Fitting a minibinder to a DUF4440 domain-containing protein

How do you grip a helix that offers so few side chains? At this site on our target, a DUF4440 domain-containing protein from Bacteroidota, glycines leave helical backbone exposed among hydrophobic and charged residues. A binder has to cover the greasy parts without stranding the polar ones.

Here is the target: MKTLKTFLVTTLLSSTLFFSCKNAESEAPAKSTFDLATAKTEIEAANKLTMDAFAKGDSVAIANMYADDAKLMFTGMPAVVGKAGIQSVFGGYIKGGVSKIELKTNEVWGSEDLLAEEGAVTIYVGEQIVGQEKFIVLWKKIGGQWKIIRDIANSDLAPQPAN

And here is our starting minibinder, 73 residues long: MEKKLLVSLKNDSGSREAEIYRKEDGSYEVILRINGKEKIINVEDKTPRAYFEVLKQIPAFVVRSDDEEEEEE

This is the structural model for those sequences.
Amino acid sequence: MKTLKTFLVTTLLSSTLFFSCKNAESEAPAKSTFDLATAKTEIEAANKLTMDAFAKGDSVAIANMYADDAKLMFTGMPAVVGKAGIQSVFGGYIKGGVSKIELKTNEVWGSEDLLAEEGAVTIYVGEQIVGQEKFIVLWKKIGGQWKIIRDIANSDLAPQPAN
Amino acid sequence: MEKKLLVSLKNDSGSREAEIYRKEDGSYEVILRINGKEKIINVEDKTPRAYFEVLKQIPAFVVRSDDEEEEEE
Repeated sequence: MKTLKTFLVTTLLSSTLFFSCKNAESEAPAKSTFDLATAKTEIEAANKLTMDAFAKGDSVAIANMYADDAKLMFTGMPAVVGKAGIQSVFGGYIKGGVSKIELKTNEVWGSEDLLAEEGAVTIYVGEQIVGQEKFIVLWKKIGGQWKIIRDIANSDLAPQPAN
Repeated sequence: MEKKLLVSLKNDSGSREAEIYRKEDGSYEVILRINGKEKIINVEDKTPRAYFEVLKQIPAFVVRSDDEEEEEE
């Protein structure tokens, strides 16, 4: 009969692999934890970047808040699809005199895979308020950053009569 | 000058163009062009809100795909 001592020697050599497993375990990626309150704070920070970009007249920075295949869904027009078209829309707003927007996040729902933001926007030309709108924005985390994939808004203001 | 150009937008090809003018009476005129064909829209409301209501539509007109469906009937 072969001795149990031969097994014990083989088991001792396996302890060097245990040290290697400990190193691999210590380098394993941390499991992502999603927290909705933290996500809301991150969305509000993203919205601050958008507001700052409008104040600077930087349509490239505004468009960078959107995913490559995002849709703008505004009243009175078909959806605008894609980052380049979205940049042109907001570039047009800036060229036309939009100098400032104020974004307010009212509520956020969802998970790390998809967030819905409900909020309000006030739009300025010079010092004049020209728009007050409510919105729903859908967000996805892409490349470690929250990006807008859908943006739908409509006016709080009643349609103006012909006279 | 009778009217003042406020904003002019066109796509990369120049096939779609949009302009907003302020007329001497303070109202607005919008000129939309598709391949050089003009449509002129007069906006009698002189308010900044009326300006923005027009402004928010013209960038989307300019970037709109030519294959957008035309309603038949």

Every structure and verdict I describe is computed, and none is measured.

The binder lays its first helix across the site, with Phe52 among target Tyr93, Val98, Ile123 and Val130, while its first strand meets the glycine-rich helix. Every residue I mention above number 73 is the target's, and the rest are the binder's. Each mutant is made from, and compared with, the best design so far, which I call the parent.

1. We begin with leucine in place of Val7, on the first strand, which rests against target Lys95 and Gly96. The leucine form is predicted to perform on a par with the parent, so valine stays. Leucine keeps only the Lys95 contact, and its extra carbon apparently buys nothing.

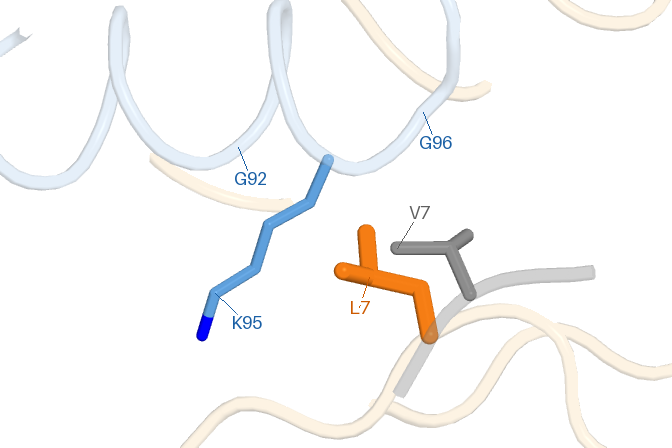
Leucine in place of Val7 near target Gly92, Lys95 and Gly96, with the old side chain gray, the new one orange and target residues blue. Each close-up shows one of several predicted models, with close polar atoms joined by dashes; the text goes by what most predictions agree on, which may be fewer bonds.

2. Next is isoleucine in place of Pro59, a helix residue touching target Val89. The computed call on binding is strongly favorable, and this becomes the parent. Isoleucine reaches Gly92 and Tyr93 as well as Val89, although binder Leu55 lets go of Tyr93 and Val63 of Val80. It probably fills the space over the glycine, and removing proline may also steady the helix.

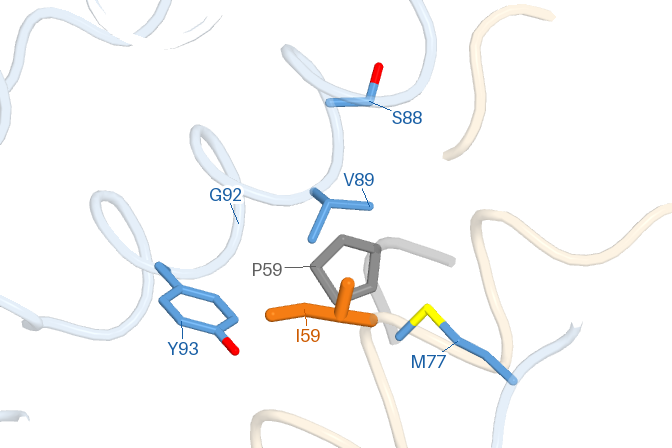
Isoleucine in place of Pro59, with target Val89, Gly92 and Tyr93.

3. Now take histidine in place of Arg49, which lies against target Leu157 from early in the helix. Honestly, in the prediction this looks like a big step backward. Histidine instead touches Val130 and hydrogen-bonds to its backbone. The binder shifts, and its Val7 and Leu9 lose contacts with the glycine-rich helix, a cost the new bond seemingly cannot repay.

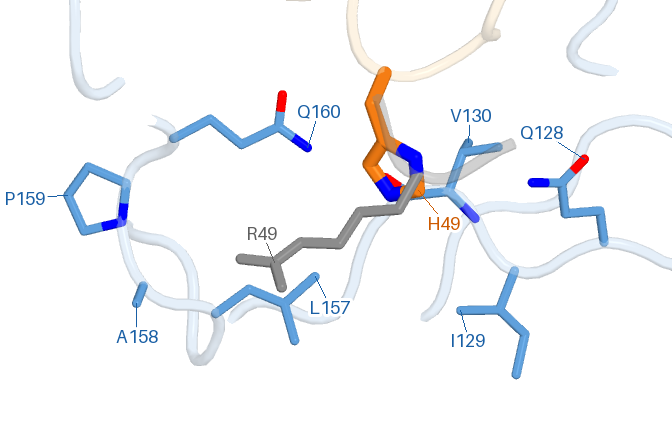
Histidine in place of Arg49, with target Val130 and Leu157.

4. What about phenylalanine in place of Arg49, that same neighbor of target Leu157? The predicted result for binding is a large loss. The ring settles on Val130, the binder shifts, and the same strand contacts go. Perhaps neither ring can reproduce arginine's long reach.

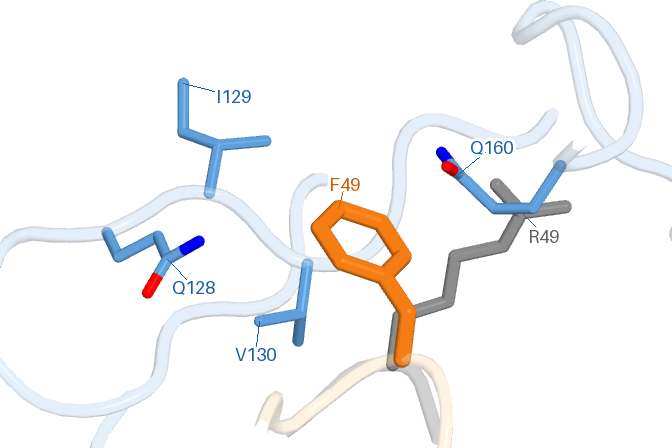
Phenylalanine in place of Arg49 near target Gln128 and Val130, with the old binder laid onto the new pose.

5. Here we have glutamine in place of Leu55, which covers target Gly96 from mid-helix. In the model, this form performs far worse than the parent. Glutamine still meets Gly96, but binder Val7 no longer does. I suspect a polar amide pays too much to shed its water here.

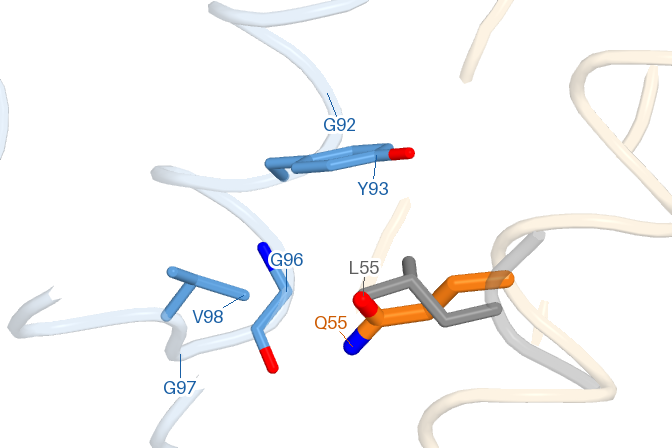
Glutamine in place of Leu55, with target Tyr93, Gly96 and Val98.

6. Consider histidine in place of Tyr51, a helix residue that leans on target Gly96 and hydrogen-bonds to its backbone. For predicted binding the call is neutral, and tyrosine stays. Histidine preserves the hydrogen bond while resting on Val125, which suggests that either polar ring can do this job.

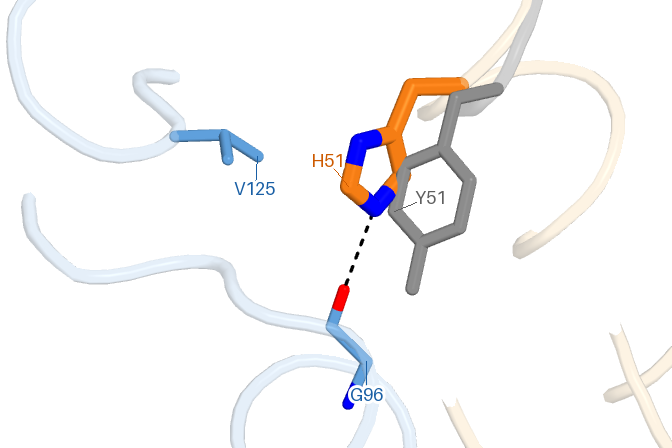
Histidine in place of Tyr51, with target Gly96 and Val125.

7. Back on the strand, we have glutamate in place of Val7, beside target Lys95 and Gly96. As modelled, this mutant looks like a major step backward. Glutamate keeps both contacts and even adds a salt bridge to Lys95. That pairing may not cover the cost of partly burying a charge, and glutamate also suits a strand less well than valine.

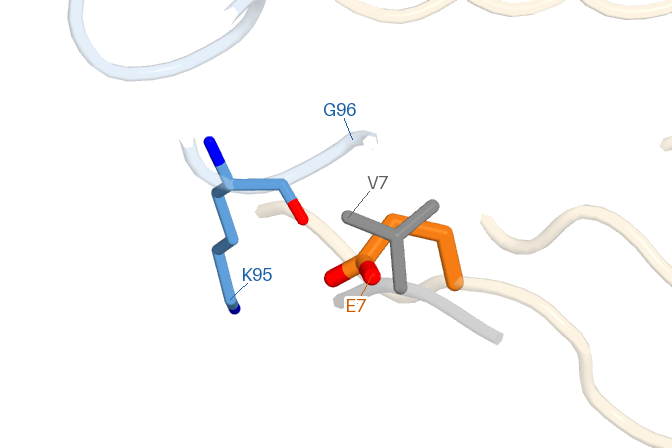
Glutamate in place of Val7, with target Lys95 and Gly96.

8. This mutant combines phenylalanine in place of Pro48, histidine in place of Leu55 and isoleucine in place of Glu68. The two helix residues touch target Gln128 and Gly96 respectively, while Glu68, in a loop, grazes Pro78. The computed result is a heavy loss in binding. The binder cannot be placed reliably, so no contacts tell us which mutation is responsible.

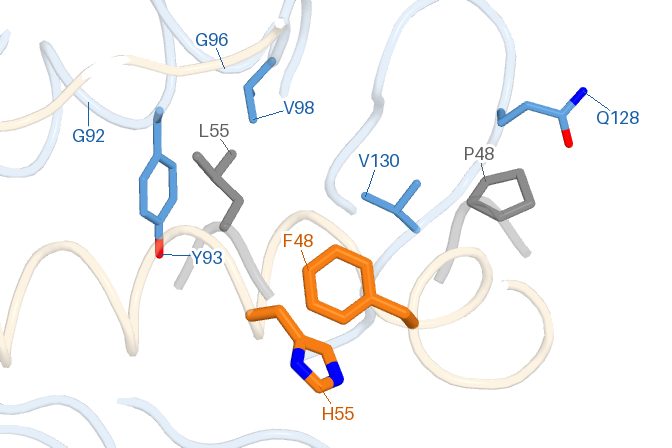
Histidine in place of Leu55 and phenylalanine in place of Pro48, laid onto the parent's pose near target Gly96 and Gln128.

9. Now come arginine in place of Lys39, glycine in place of Asp45 and glutamine in place of Lys56. Lys39, on the fourth strand, has no lasting target contact, loop residue Asp45 brushes Gln160, and Lys56 forms a salt bridge from the helix to Glu133. This form is predicted to match the parent, which we keep. Gln56 hydrogen-bonds to Tyr93, and binder Arg49 and Glu53 pick up Gln160. The salt bridge seems replaceable, at least in this company.

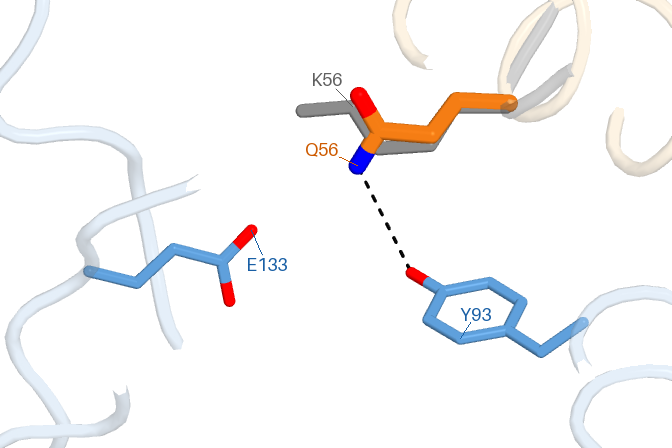
Glutamine in place of Lys56, with target Tyr93 and Glu133.

10. Try lysine in place of Arg49, again at the contact with target Leu157. The call on modelled binding is strongly unfavorable. Lysine only skims Val130, the binder shifts, and its strand loses contacts with Gly92, Lys95 and Gly96. Positive charge alone is apparently insufficient, so arginine's length or flat guanidinium group may matter.

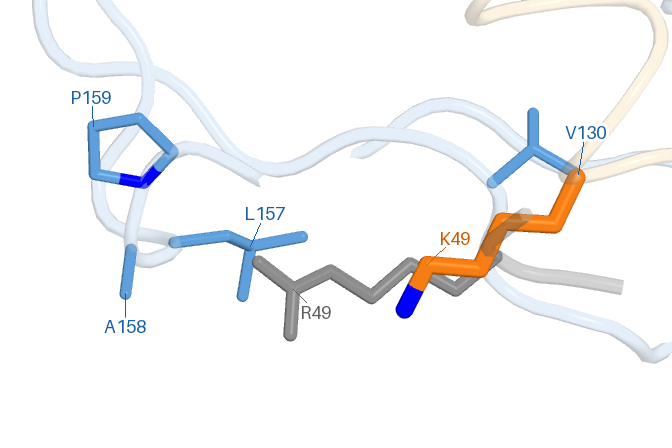
Lysine in place of Arg49, with target Val130 and Leu157.

11. Next we combine phenylalanine in place of Tyr51, arginine in place of Ala60 and aspartate in place of Glu68. Tyr51 hydrogen-bonds to target Gly96, Ala60 meets Met77 from the helix, and Glu68 grazes Pro78. Frankly, the prediction looks like a long step backward. Phenylalanine cannot make the hydrogen bond, arginine spreads over Met77 and Pro78, and aspartate falls out of contact. The missing hydroxyl or the added bulk could be responsible, but we cannot separate them.

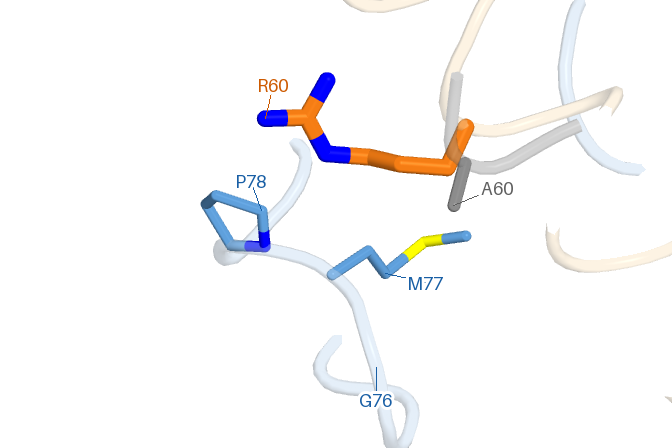
Arginine in place of Ala60, with target Gly76, Met77 and Pro78.

12. Take phenylalanine in place of Ile59, which sits against target Val89, Gly92 and Tyr93. For expected binding, the result is a large loss relative to the parent. No trustworthy arrangement of the complex emerges, so I can only guess that the ring is too big for this space.

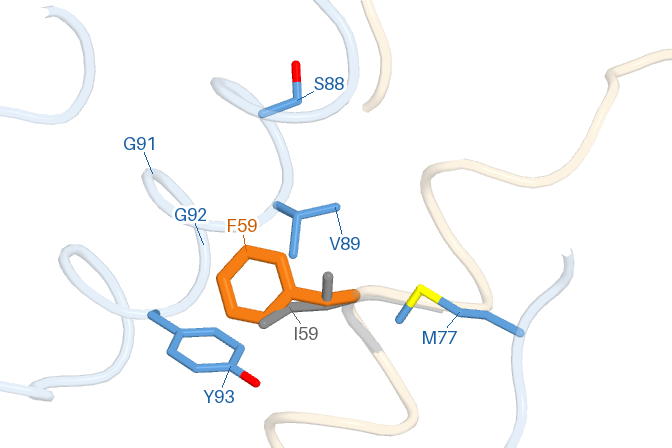
Phenylalanine in place of Ile59, laid onto the parent's pose near target Val89, Gly92 and Tyr93.

13. Here are threonine in place of Asp45, methionine in place of Arg49 and methionine in place of Leu55. The originals meet target Gln160 (faintly), Leu157 and Gly96. This form is computed to perform worse than the parent. Thr45 has no regular partner, Met49 touches Val130 and Leu157, and Met55 touches Tyr93 and Gly96. Binder Phe52 loses Val98, however, so the added contacts may disturb the central packing.

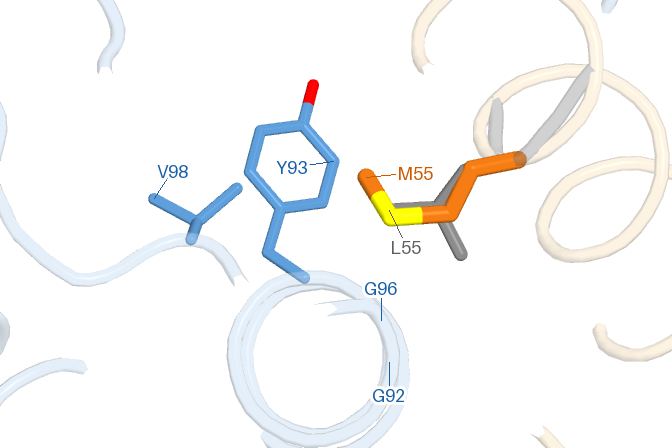
Methionine in place of Leu55, with target Tyr93, Gly96 and Val98.

14. Now consider lysine in place of Pro48, which touches target Gln128 from the start of the helix. The predicted effect on binding is favorable, and we have a new parent. Lysine keeps Gln128, and neighboring Arg49 gains Gln160. A longer, more flexible residue may let this end settle, though the contacts explain little.

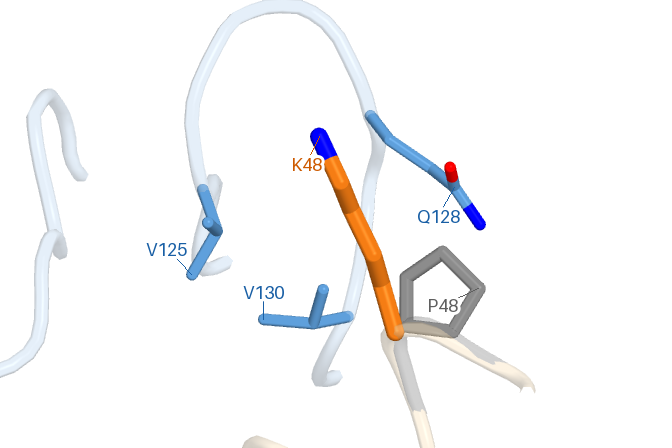
Lysine in place of Pro48, with target Val125, Gln128 and Val130.

15. We revisit arginine in place of Lys39, alone this time, at a strand position without a consistent target partner. Honestly, the modelled mutant looks like a wash, and the parent stands. Arginine finds no partner either. Binder Arg49 loses Gln160, which suggests that contact is worth little.

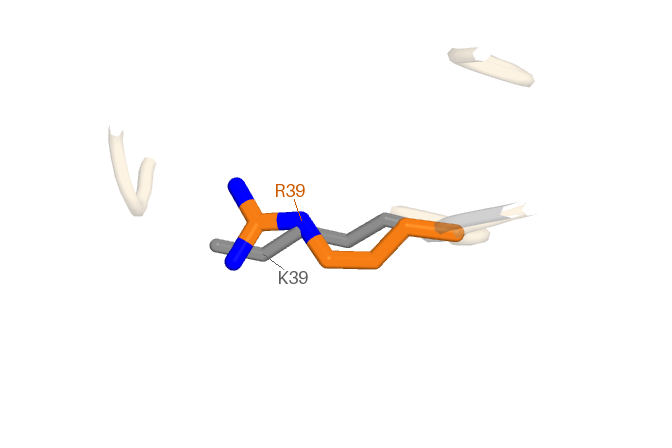
Arginine in place of Lys39, with no target residue near enough to draw.

16. This mutant has aspartate in place of Glu24, leucine in place of Lys48 and valine in place of Ile59. Glu24 sits in a loop off the interface, Lys48 touches target Gln128, and Ile59 covers Val89, Gly92 and Tyr93. The result is a predicted gain in binding, and all three go forward. Asp24 stays out of contact, Leu48 and Val59 keep their predecessors' partners, and Tyr93 trades binder Phe52 for Leu55. Subtle repacking is plausible, but no single mutation can take the credit.

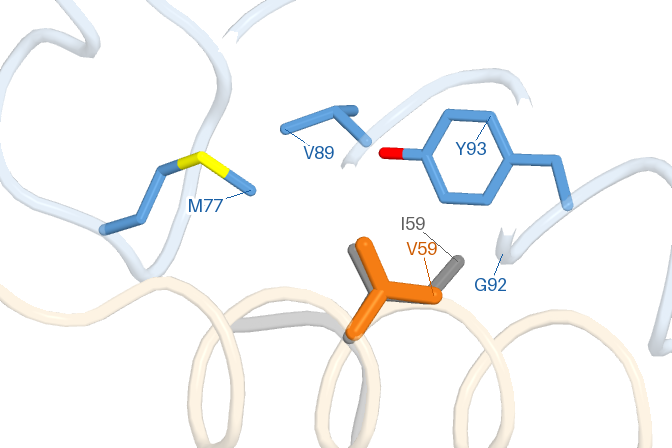
Valine in place of Ile59, with target Val89, Gly92 and Tyr93.

17. Next are glycine in place of Asp45, methionine in place of Arg49 and proline in place of Leu55. Asp45 brushes target Gln160, Arg49 meets Leu157, and Leu55 covers Tyr93 and Gly96. This form is predicted to perform far worse than the parent, and it yields no dependable complex. Proline in mid-helix is my suspect, since the other two mutations have each appeared in mutants that could still be placed.

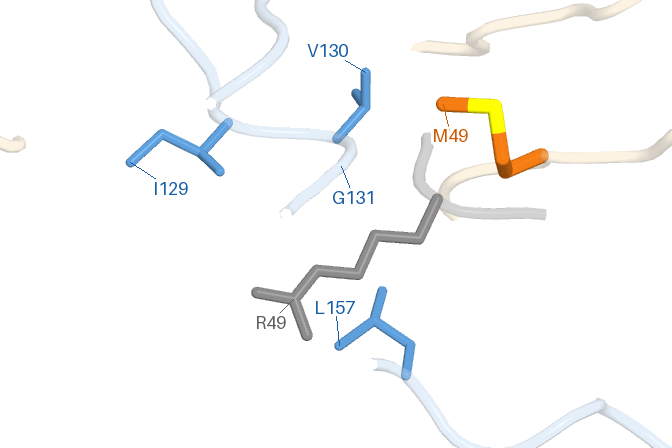
Methionine in place of Arg49, laid onto the parent's pose near target Val130 and Leu157.

18. Take histidine in place of Ala50, a helix residue with no persistent target contact. The computed call on binding is neutral, so alanine stays. Histidine just reaches Gln160 and Pro161, and binder Leu48 picks up Val125. These contacts are probably too peripheral to matter.

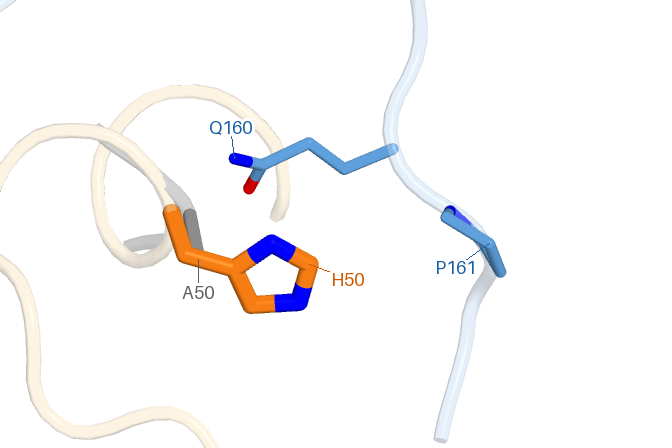
Histidine in place of Ala50, with target Gln160 and Pro161.

The best design overall is mutant 16, with aspartate in place of Glu24, leucine in place of Pro48 and valine in place of Pro59. It is predicted to bind far better than the start, through a confidently modelled interface.

Its sequence is: MEKKLLVSLKNDSGSREAEIYRKDDGSYEVILRINGKEKIINVEDKTLRAYFEVLKQIVAFVVRSDDEEEEEE

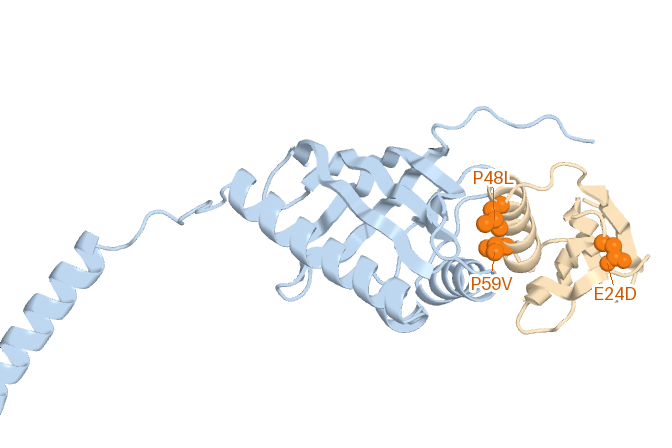
The whole final complex, with the target pale blue, the binder pale orange and side chains that differ from the start as orange spheres.

So what does this target want? The predictions favor a hydrophobic helix face, with isoleucine or valine at binder position 59 against target Val89, Gly92 and Tyr93, and leucine at 55 over Gly96. They favor arginine at 49 beside Leu157, a ring at 51 that can hydrogen-bond to the Gly96 backbone, and valine or leucine at 7. At 48, lysine is preferred to proline, and leucine serves in the best combination. Binder Phe52 lies among target Val98, Ile123 and Val130, though no mutant tests it.

The predictions disfavor proline or phenylalanine at 59, glutamine at 55, glutamate at 7, and rings or lysine at 49. In these models, an extra salt bridge or hydrogen bond is no substitute for side chains that fit the surface.